# Side-chain requirements for a nanobody against a Methanocrinis 4Fe-4S dicluster protein

A surface that mixes nonpolar side chains with charged ones poses a twofold chemical problem: a binder must cover the former closely while leaving the latter either paired or in water. The site studied here, on a 4Fe-4S dicluster domain-containing protein from Methanocrinis, was of this kind, with leucine, valine and methionine lying among arginines and glutamates.

Target sequence: MIRVDPRLCIGCLSCSNVCPSQNILRTETAEERRIRWKRCREECDLCVELCPTEALTLVPIDESAPEPEVSFPLAGCRICGRRYAPEPMLRRVEAALPKSQTSEWVWDCPACRRRAEAERTTAETVAARRRRRV

Starting nanobody, 122 residues: QVQLQESGGGLVQAGGSLRLSCAASGTILFFALWGWYRQAPGKERELVASIILDRGPLYADSVKGRFTISRDNAKNTVYLQMNSLKPEDTAVYYCAVKDLLGPGPGPNPDYWGQGTQVTVSS

Computed backbone of the complex, before any changes:
């Protein structure tokens, strides 16, 4: 079964996405993400190996122990206020970026990031066309 | 949204090497679970290699020591270097990604490539 260190877990769902037996349950509201690790009897360590913060450990099955569960409030998008990801997860992304890159975009939700990308591409196309017509 | 473009597949003799590439277009995927999967005829699709941020890589036992997954963050691209290829490596190879900062709650990858055929002759 899985033991979770809640001080290390960032709520990223890597473990849930790689579990072939679907033993890692995710529940999400507009405000909160919850993750629960069911007792797993499989000989498998994918969730442990792909945890970016090493929060998970395999331990012998203990039927008397409660199944681990963590909950995270979701951080709000700087642009639209929509809650989209746990703050510890966003800080881990910032830490992984090259120092030469800005990290402010990490705090924009996926929809707002896509909109900003589309607006930038359009502006660049318009500028290029103007240069050719002058 | 994101489109995955695979390249590098082909026919190779046993003992040879191939390098697969998967480039993502569109939104930059900085916190994503990248995976290479393969499906041989009549078999289920299986995870071959996976990587997330600077954690991993993870490999299936059947390819450990022969295959190397790597990621180029600047190009939004992942690679699979396949060395010492064997006839049992013959399969369609798929790139897949789960955007962990995306809105989807599901456990499956968000995006899949179309697949590239790898054929290893004896």
């Amino acid at each position: 079964m899985i033991r979770v260190d809640p001080r290390l877990c960032i709520g990223c769902l890597s473990c849930s996405n790689v579990c072939p037996s679907q033993n890692i349950l995710r529940t999400e509201t507009a405000e909160e993400r919850r993750i629960r690790w069911k007792r797993c009897r499989e000989e498998c360590d994918l969730c442990v190996e792909l945890c970016p913060t090493e929060a998970l450990t395999l331990v012998p099955i203990d039927e008397s122990a409660p199944e681990p569960e963590v909950s995270f409030p979701l951080a709000g998008c700087r642009i639209c206020g929509r809650r989209y990801a746990p703050e510890p997860m966003l800080r881990r992304v910032e830490a992984a970026l090259p120092k030469s890159q800005t990290s402010e975009w990490v705090w924009d939700c996926p929809a707002c990031r896509r909109r900003a990308e589309a607006e930038r591409t359009t502006a660049e196309t318009v500028a290029a066309r103007r240069r050719r017509r002058v | 949204q994101v489109q995955l473009q695979e390249s590098g597949g082909g026919l190779v003799q046993a003992g040879g090497s191939l390098r697969l590439s998967c480039a993502a277009s569109g939104t930059i995927l900085f916190f994503a679970l990248w995976g290479w999967y393969r499906q041989a005829p009549g078999k289920e699709r299986e995870l071959v290699a996976s990587i997330i941020l600077d954690r991993g890589p993870l490999y299936a036992d059947s390819v450990k020591g022969r295959f190397t997954i790597s990621r180029d963050n600047a190009k939004n691209t992942v690679y699979l270097q396949m060395n010492s290829l064997k006839p049992e490596d013959t399969a369609v190879y798929y790139c897949a990604v789960k955007d962990l900062l995306g809105p989807g709650p599901g456990p499956n990858p968000d995006y899949w490539g179309q697949g590239t055929q790898v054929t290893v002759s004896s």

Residues are numbered sequentially along each chain, without an antibody numbering scheme. All structures and binding outcomes described here were computational predictions, not experimental measurements. Each variant was made from, and compared with, the best design available at that point, termed the parent sequence. Mutations always refer to the binder.

## CDR2 and the edge of CDR3

Once L53→P was introduced, binding was expected to decrease sharply relative to the starting sequence. In CDR2, the binder's L53 had rested against target R92, whereas the variant yielded no reliable model of the complex. Proline shortens the side chain and restricts the backbone, and either effect may have unsettled the loop in this background. The leucine was retained.

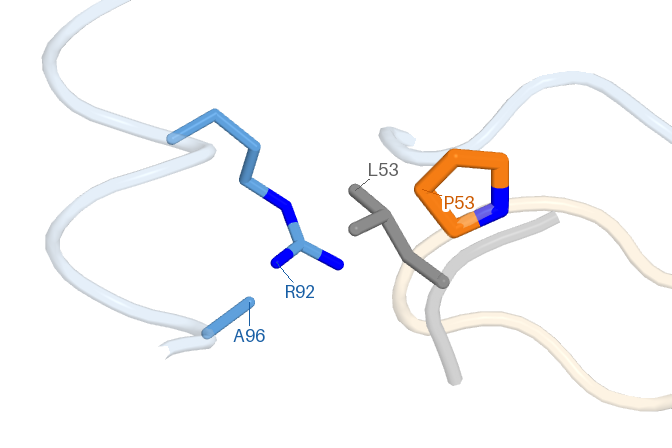
L53→P laid onto the parent's pose near target R92 and A96, with the old side chain gray, the new one orange and target residues blue. In every panel, a dashed line is a polar contact in that particular model; the text goes by what most predictions agree on, which may be fewer bonds.

For P107→T, predicted binding was lower. This CDR3 proline had only grazed target S16 and N17, yet the threonine variant could not be placed with confidence. So light a contact hardly explained the loss, and the proline, which was kept, may have served mainly to shape the loop.

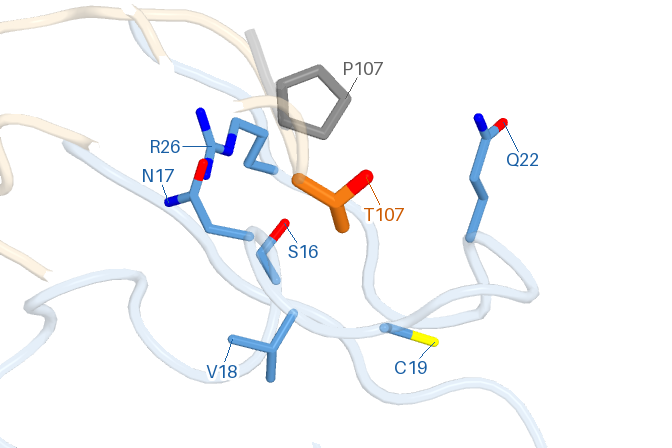
P107→T laid onto the parent's pose, with target S16, N17, V18 and their neighbours.

With S50→M, the modelled association improved. Both side chains at this CDR2 position touched target L50, but methionine offers a longer, nonpolar surface that plausibly suited the leucine better than a small hydroxyl-bearing group. Elsewhere, binder N73 came into contact with target L97. This variant became the parent sequence.

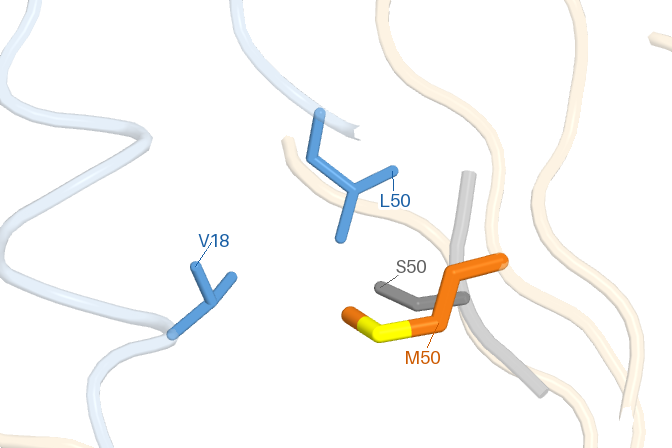
S50→M beside target V18 and L50.

## The surface around target M89

When L101→D was engineered into CDR3, the target was predicted to find the binder a looser partner. The leucine had lain against target M89; the aspartate instead met target P110 and formed a salt bridge with R113. The backbone of binder G102 gained a hydrogen bond to target R26, while binder N73 left target L97. The new polar interactions apparently did not repay the loss of nonpolar cover on M89, and the mutation was discarded.

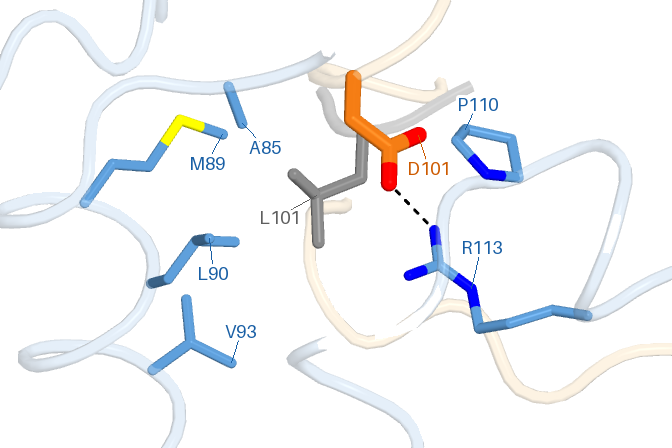
L101→D among target M89, V93, P110 and R113.

The D54→Y + L100→A variant was predicted to be far less able to bind the target. In the parent, D54 of CDR2 formed a salt bridge with target R92, and L100 of CDR3 packed against target S14 and N17. The mutations removed a charge and most of a nonpolar side chain together, and no dependable binding mode emerged. The loss could not be assigned to either alone, and neither was kept.

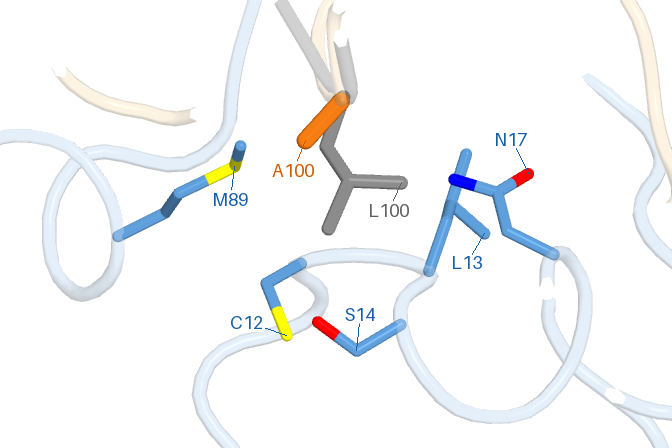
L100→A, from D54→Y + L100→A, near target C12, L13, S14, N17 and M89.

With L101→A in place, binding was expected to decrease relative to the parent sequence. Alanine only brushed target Y84 and M89, where leucine had packed against the methionine, and binder I52 lost contact with target P52. Taken with the aspartate result, this suggested that position 101 needed a nonpolar side chain long enough to cover M89. Leucine remained.

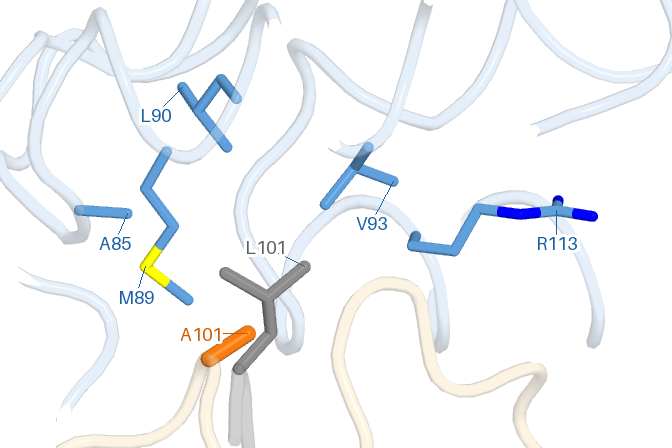
L101→A with target A85, M89, L90, V93 and R113.

For F31→L + R55→F, computed binding was much lower. In CDR1, F31 had spread across target I10, C12, P52, M89, R92 and V93, while R55 of CDR2 lay against target P52 and paired with target E54. The variant had no trustworthy pose. Leucine lacks the broad face of a ring, and phenylalanine cannot complement a carboxylate, so either mutation could have been responsible. Both were set aside.

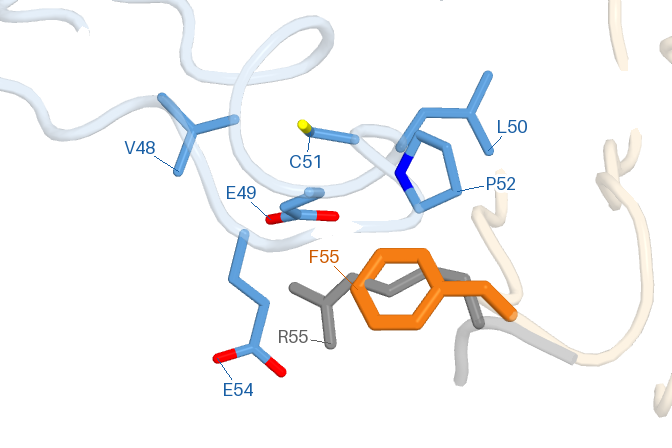
R55→F, from F31→L + R55→F, beside the target segment from V48 to E54.

## The helical patches at target L50 and W105

With M50→F, the predicted association deteriorated. The ring still touched target L50, but binder I52, L53 and N73 lost their respective contacts with target P52, R92 and L97. A rigid aromatic group may have fitted this space less well than a flexible chain, displacing other parts of the binder. Methionine was retained.

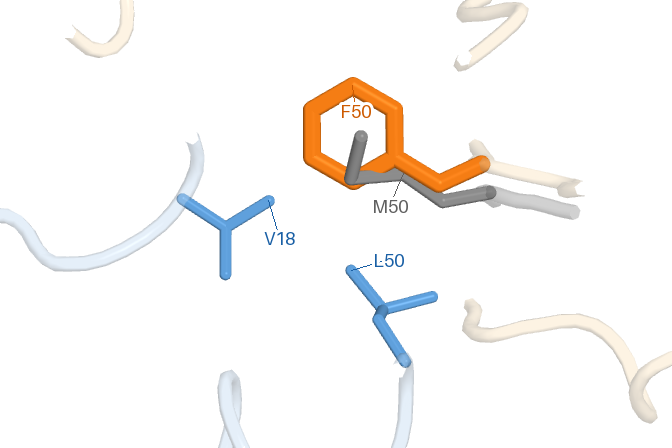
M50→F next to target V18 and L50.

Engineering L58→V into CDR2 was predicted to give the target a tighter partner. Valine preserved the leucine's contacts with target L46, E49 and L50, and a hydrogen bond appeared between the backbones of binder G56 and target E49, although binder N73 no longer reached target L97. The shorter side chain may have let the loop settle closer to the helix. This variant became the new parent sequence.

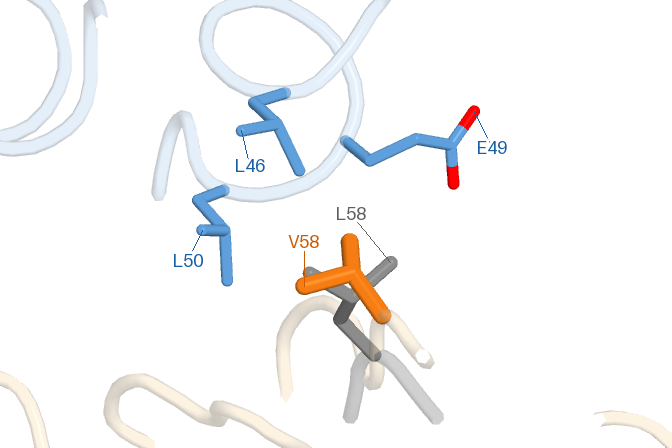
L58→V against target L46, E49 and L50.

The F30→M + L53→P variant was predicted to be better able to bind the target. In CDR1, F30 had contacted target L97 and W105; methionine kept these and extended to V106 and R113. The proline gave up the leucine's contact with target R92 and only skimmed target P52. In CDR3, the L101 backbone gained a hydrogen bond to target R113 and P103 met target P110, while binder F31 lost target I10 and R92.

The flexible methionine may have followed this surface more closely than the ring, but it was never examined alone. L53→P had been strongly unfavorable by itself in the starting sequence, so its effect appeared to depend on the surrounding residues. Both mutations were carried forward in the parent sequence.

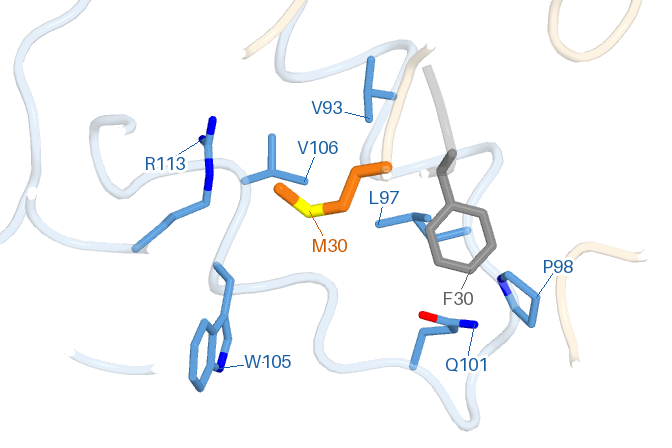
F30→M, from F30→M + L53→P, among target L97, W105, V106 and R113.

## CDR2 between target V18 and R92

Once M50→Y was introduced, binding was expected to fall steeply relative to the parent sequence. The methionine by then touched both target V18 and L50, and its replacement left no credible model of the complex. Tyrosine shares the rigid bulk of phenylalanine and adds a hydroxyl, which probably suited this nonpolar patch poorly. It was not adopted.

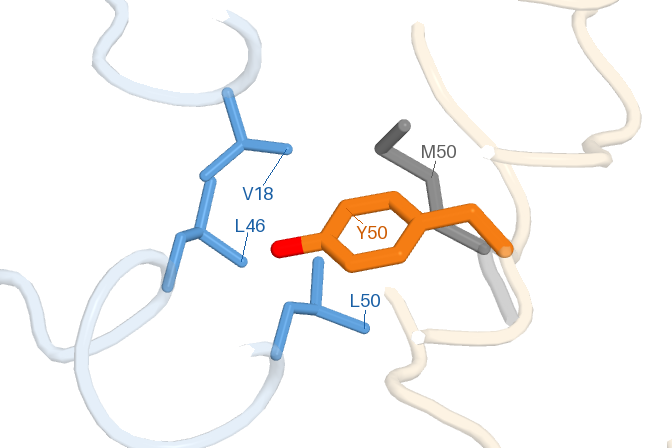
M50→Y laid onto the parent's pose, with target V18, L46 and L50.

For D54→N, predicted binding was far lower. In this parent the aspartate made only glancing contact with target R92 and A96, so direct contacts did not explain why the variant lacked a reliable pose. Asparagine is similar in size but neutral, which suggested a role for the negative charge near R92 or in the loop's own structure. Aspartate was kept.

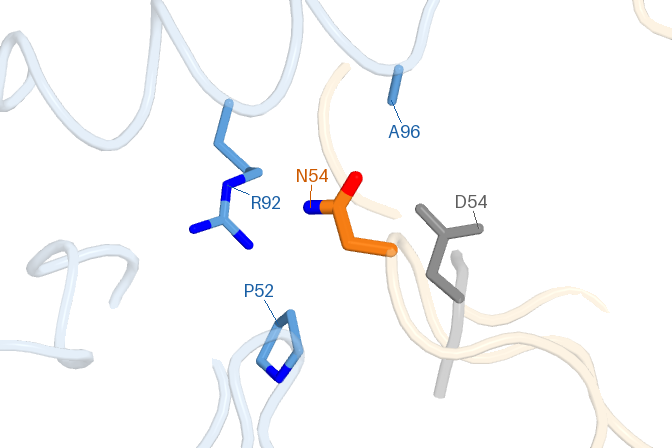
D54→N near target P52, R92 and A96.

With M50→Y + G56→F, the modelled association deteriorated severely. The parent's M50 lay against target V18 and L50, with G56 just touching target E49 and L50; the variant could not be positioned with any certainty. A ring in place of glycine might crowd the helix, but the tyrosine alone had already been very damaging, so the effect of G56→F remained unknown. The parent sequence stood.

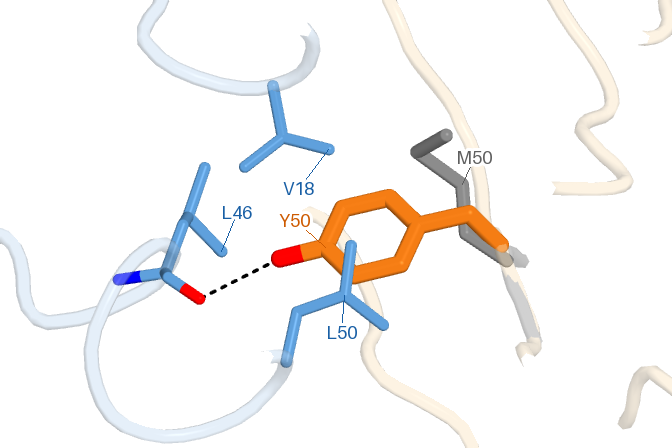
M50→Y, from M50→Y + G56→F, with target V18, L46 and L50.

Combining M50→Y + D54→N was predicted to make the binder a much looser partner. Here the binder adopted a shifted pose: Y50 kept target L50 and hydrogen-bonded to E49 but gave up the methionine's contact with V18, and N54 packed against target R92, which the aspartate had only grazed. The backbones of binder L100 and G106 gained hydrogen bonds to target N17. Binder M30 exchanged target L97 for V93, while binder F31 and L33 lost target M89 and V18, respectively. New hydrogen bonds seemingly could not replace the nonpolar packing, and the pair was rejected, as each mutation had been singly.

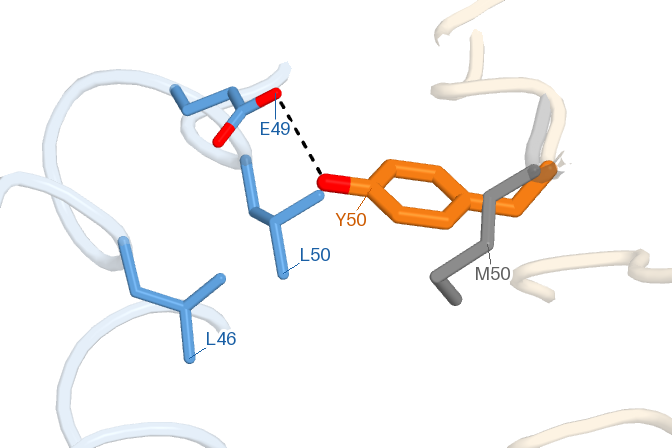
M50→Y, from M50→Y + D54→N, with the parent laid onto the new pose beside target L46, E49 and L50.

The Y59→F variant was computed to be about as able to bind the target as its parent. Neither side chain at this CDR2 position made a persistent contact with the target, consistent with the hydroxyl mattering little to the interface. Tyrosine was left in place.

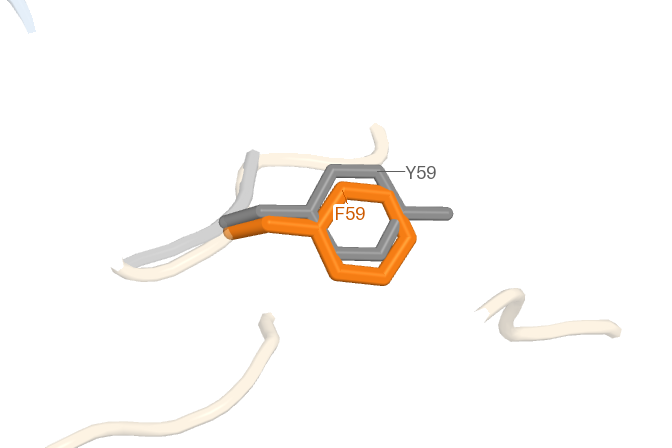
Y59→F, with no target residue close enough to be drawn.

## The interface as a whole

The best design carried F30→M + S50→M + L53→P + L58→V. Its interface was modelled with confidence, and it was predicted to bind far better than the starting nanobody.

Final sequence: QVQLQESGGGLVQAGGSLRLSCAASGTILMFALWGWYRQAPGKERELVAMIIPDRGPVYADSVKGRFTISRDNAKNTVYLQMNSLKPEDTAVYYCAVKDLLGPGPGPNPDYWGQGTQVTVSS

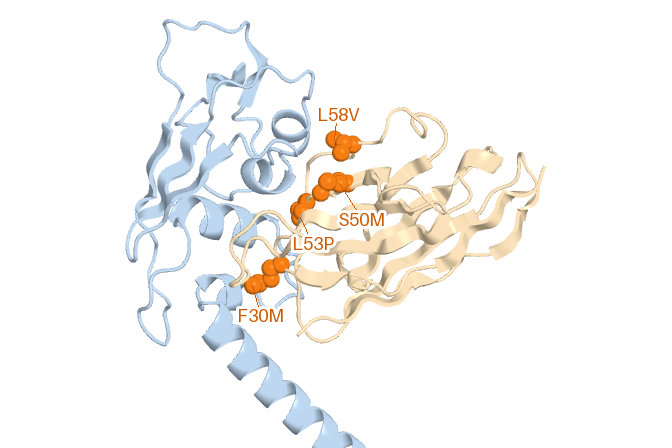
The final complex, with the target pale blue, the binder pale orange and side chains that differ from the start as orange spheres.

The predictions favored nonpolar side chains of well-matched shape. Target V18 and L50 were best served by a flexible methionine at binder position 50, and the L46–L50 helix by a compact valine at 58. Target M89 and V93 were covered by leucine at 101 and the ring of F31, and the patch at target L97, W105 and V106 by methionine at 30, though that residue was evaluated only together with P53.

Around this core, binder R55 hydrogen-bonded to the backbone of target V48 and C51, while binder K98, L100 and P107 lay against target N17. The importance of F31, R55 and L100 was inferred only from their contacts and from paired mutations. The predictions also favored keeping aspartate at 54 and proline at 107, despite their modest contacts. They disfavored aromatic rings at 50, a small or acidic residue at 101, proline at 53 without the accompanying mutations, and the exchange of nonpolar packing for new salt bridges or hydrogen bonds.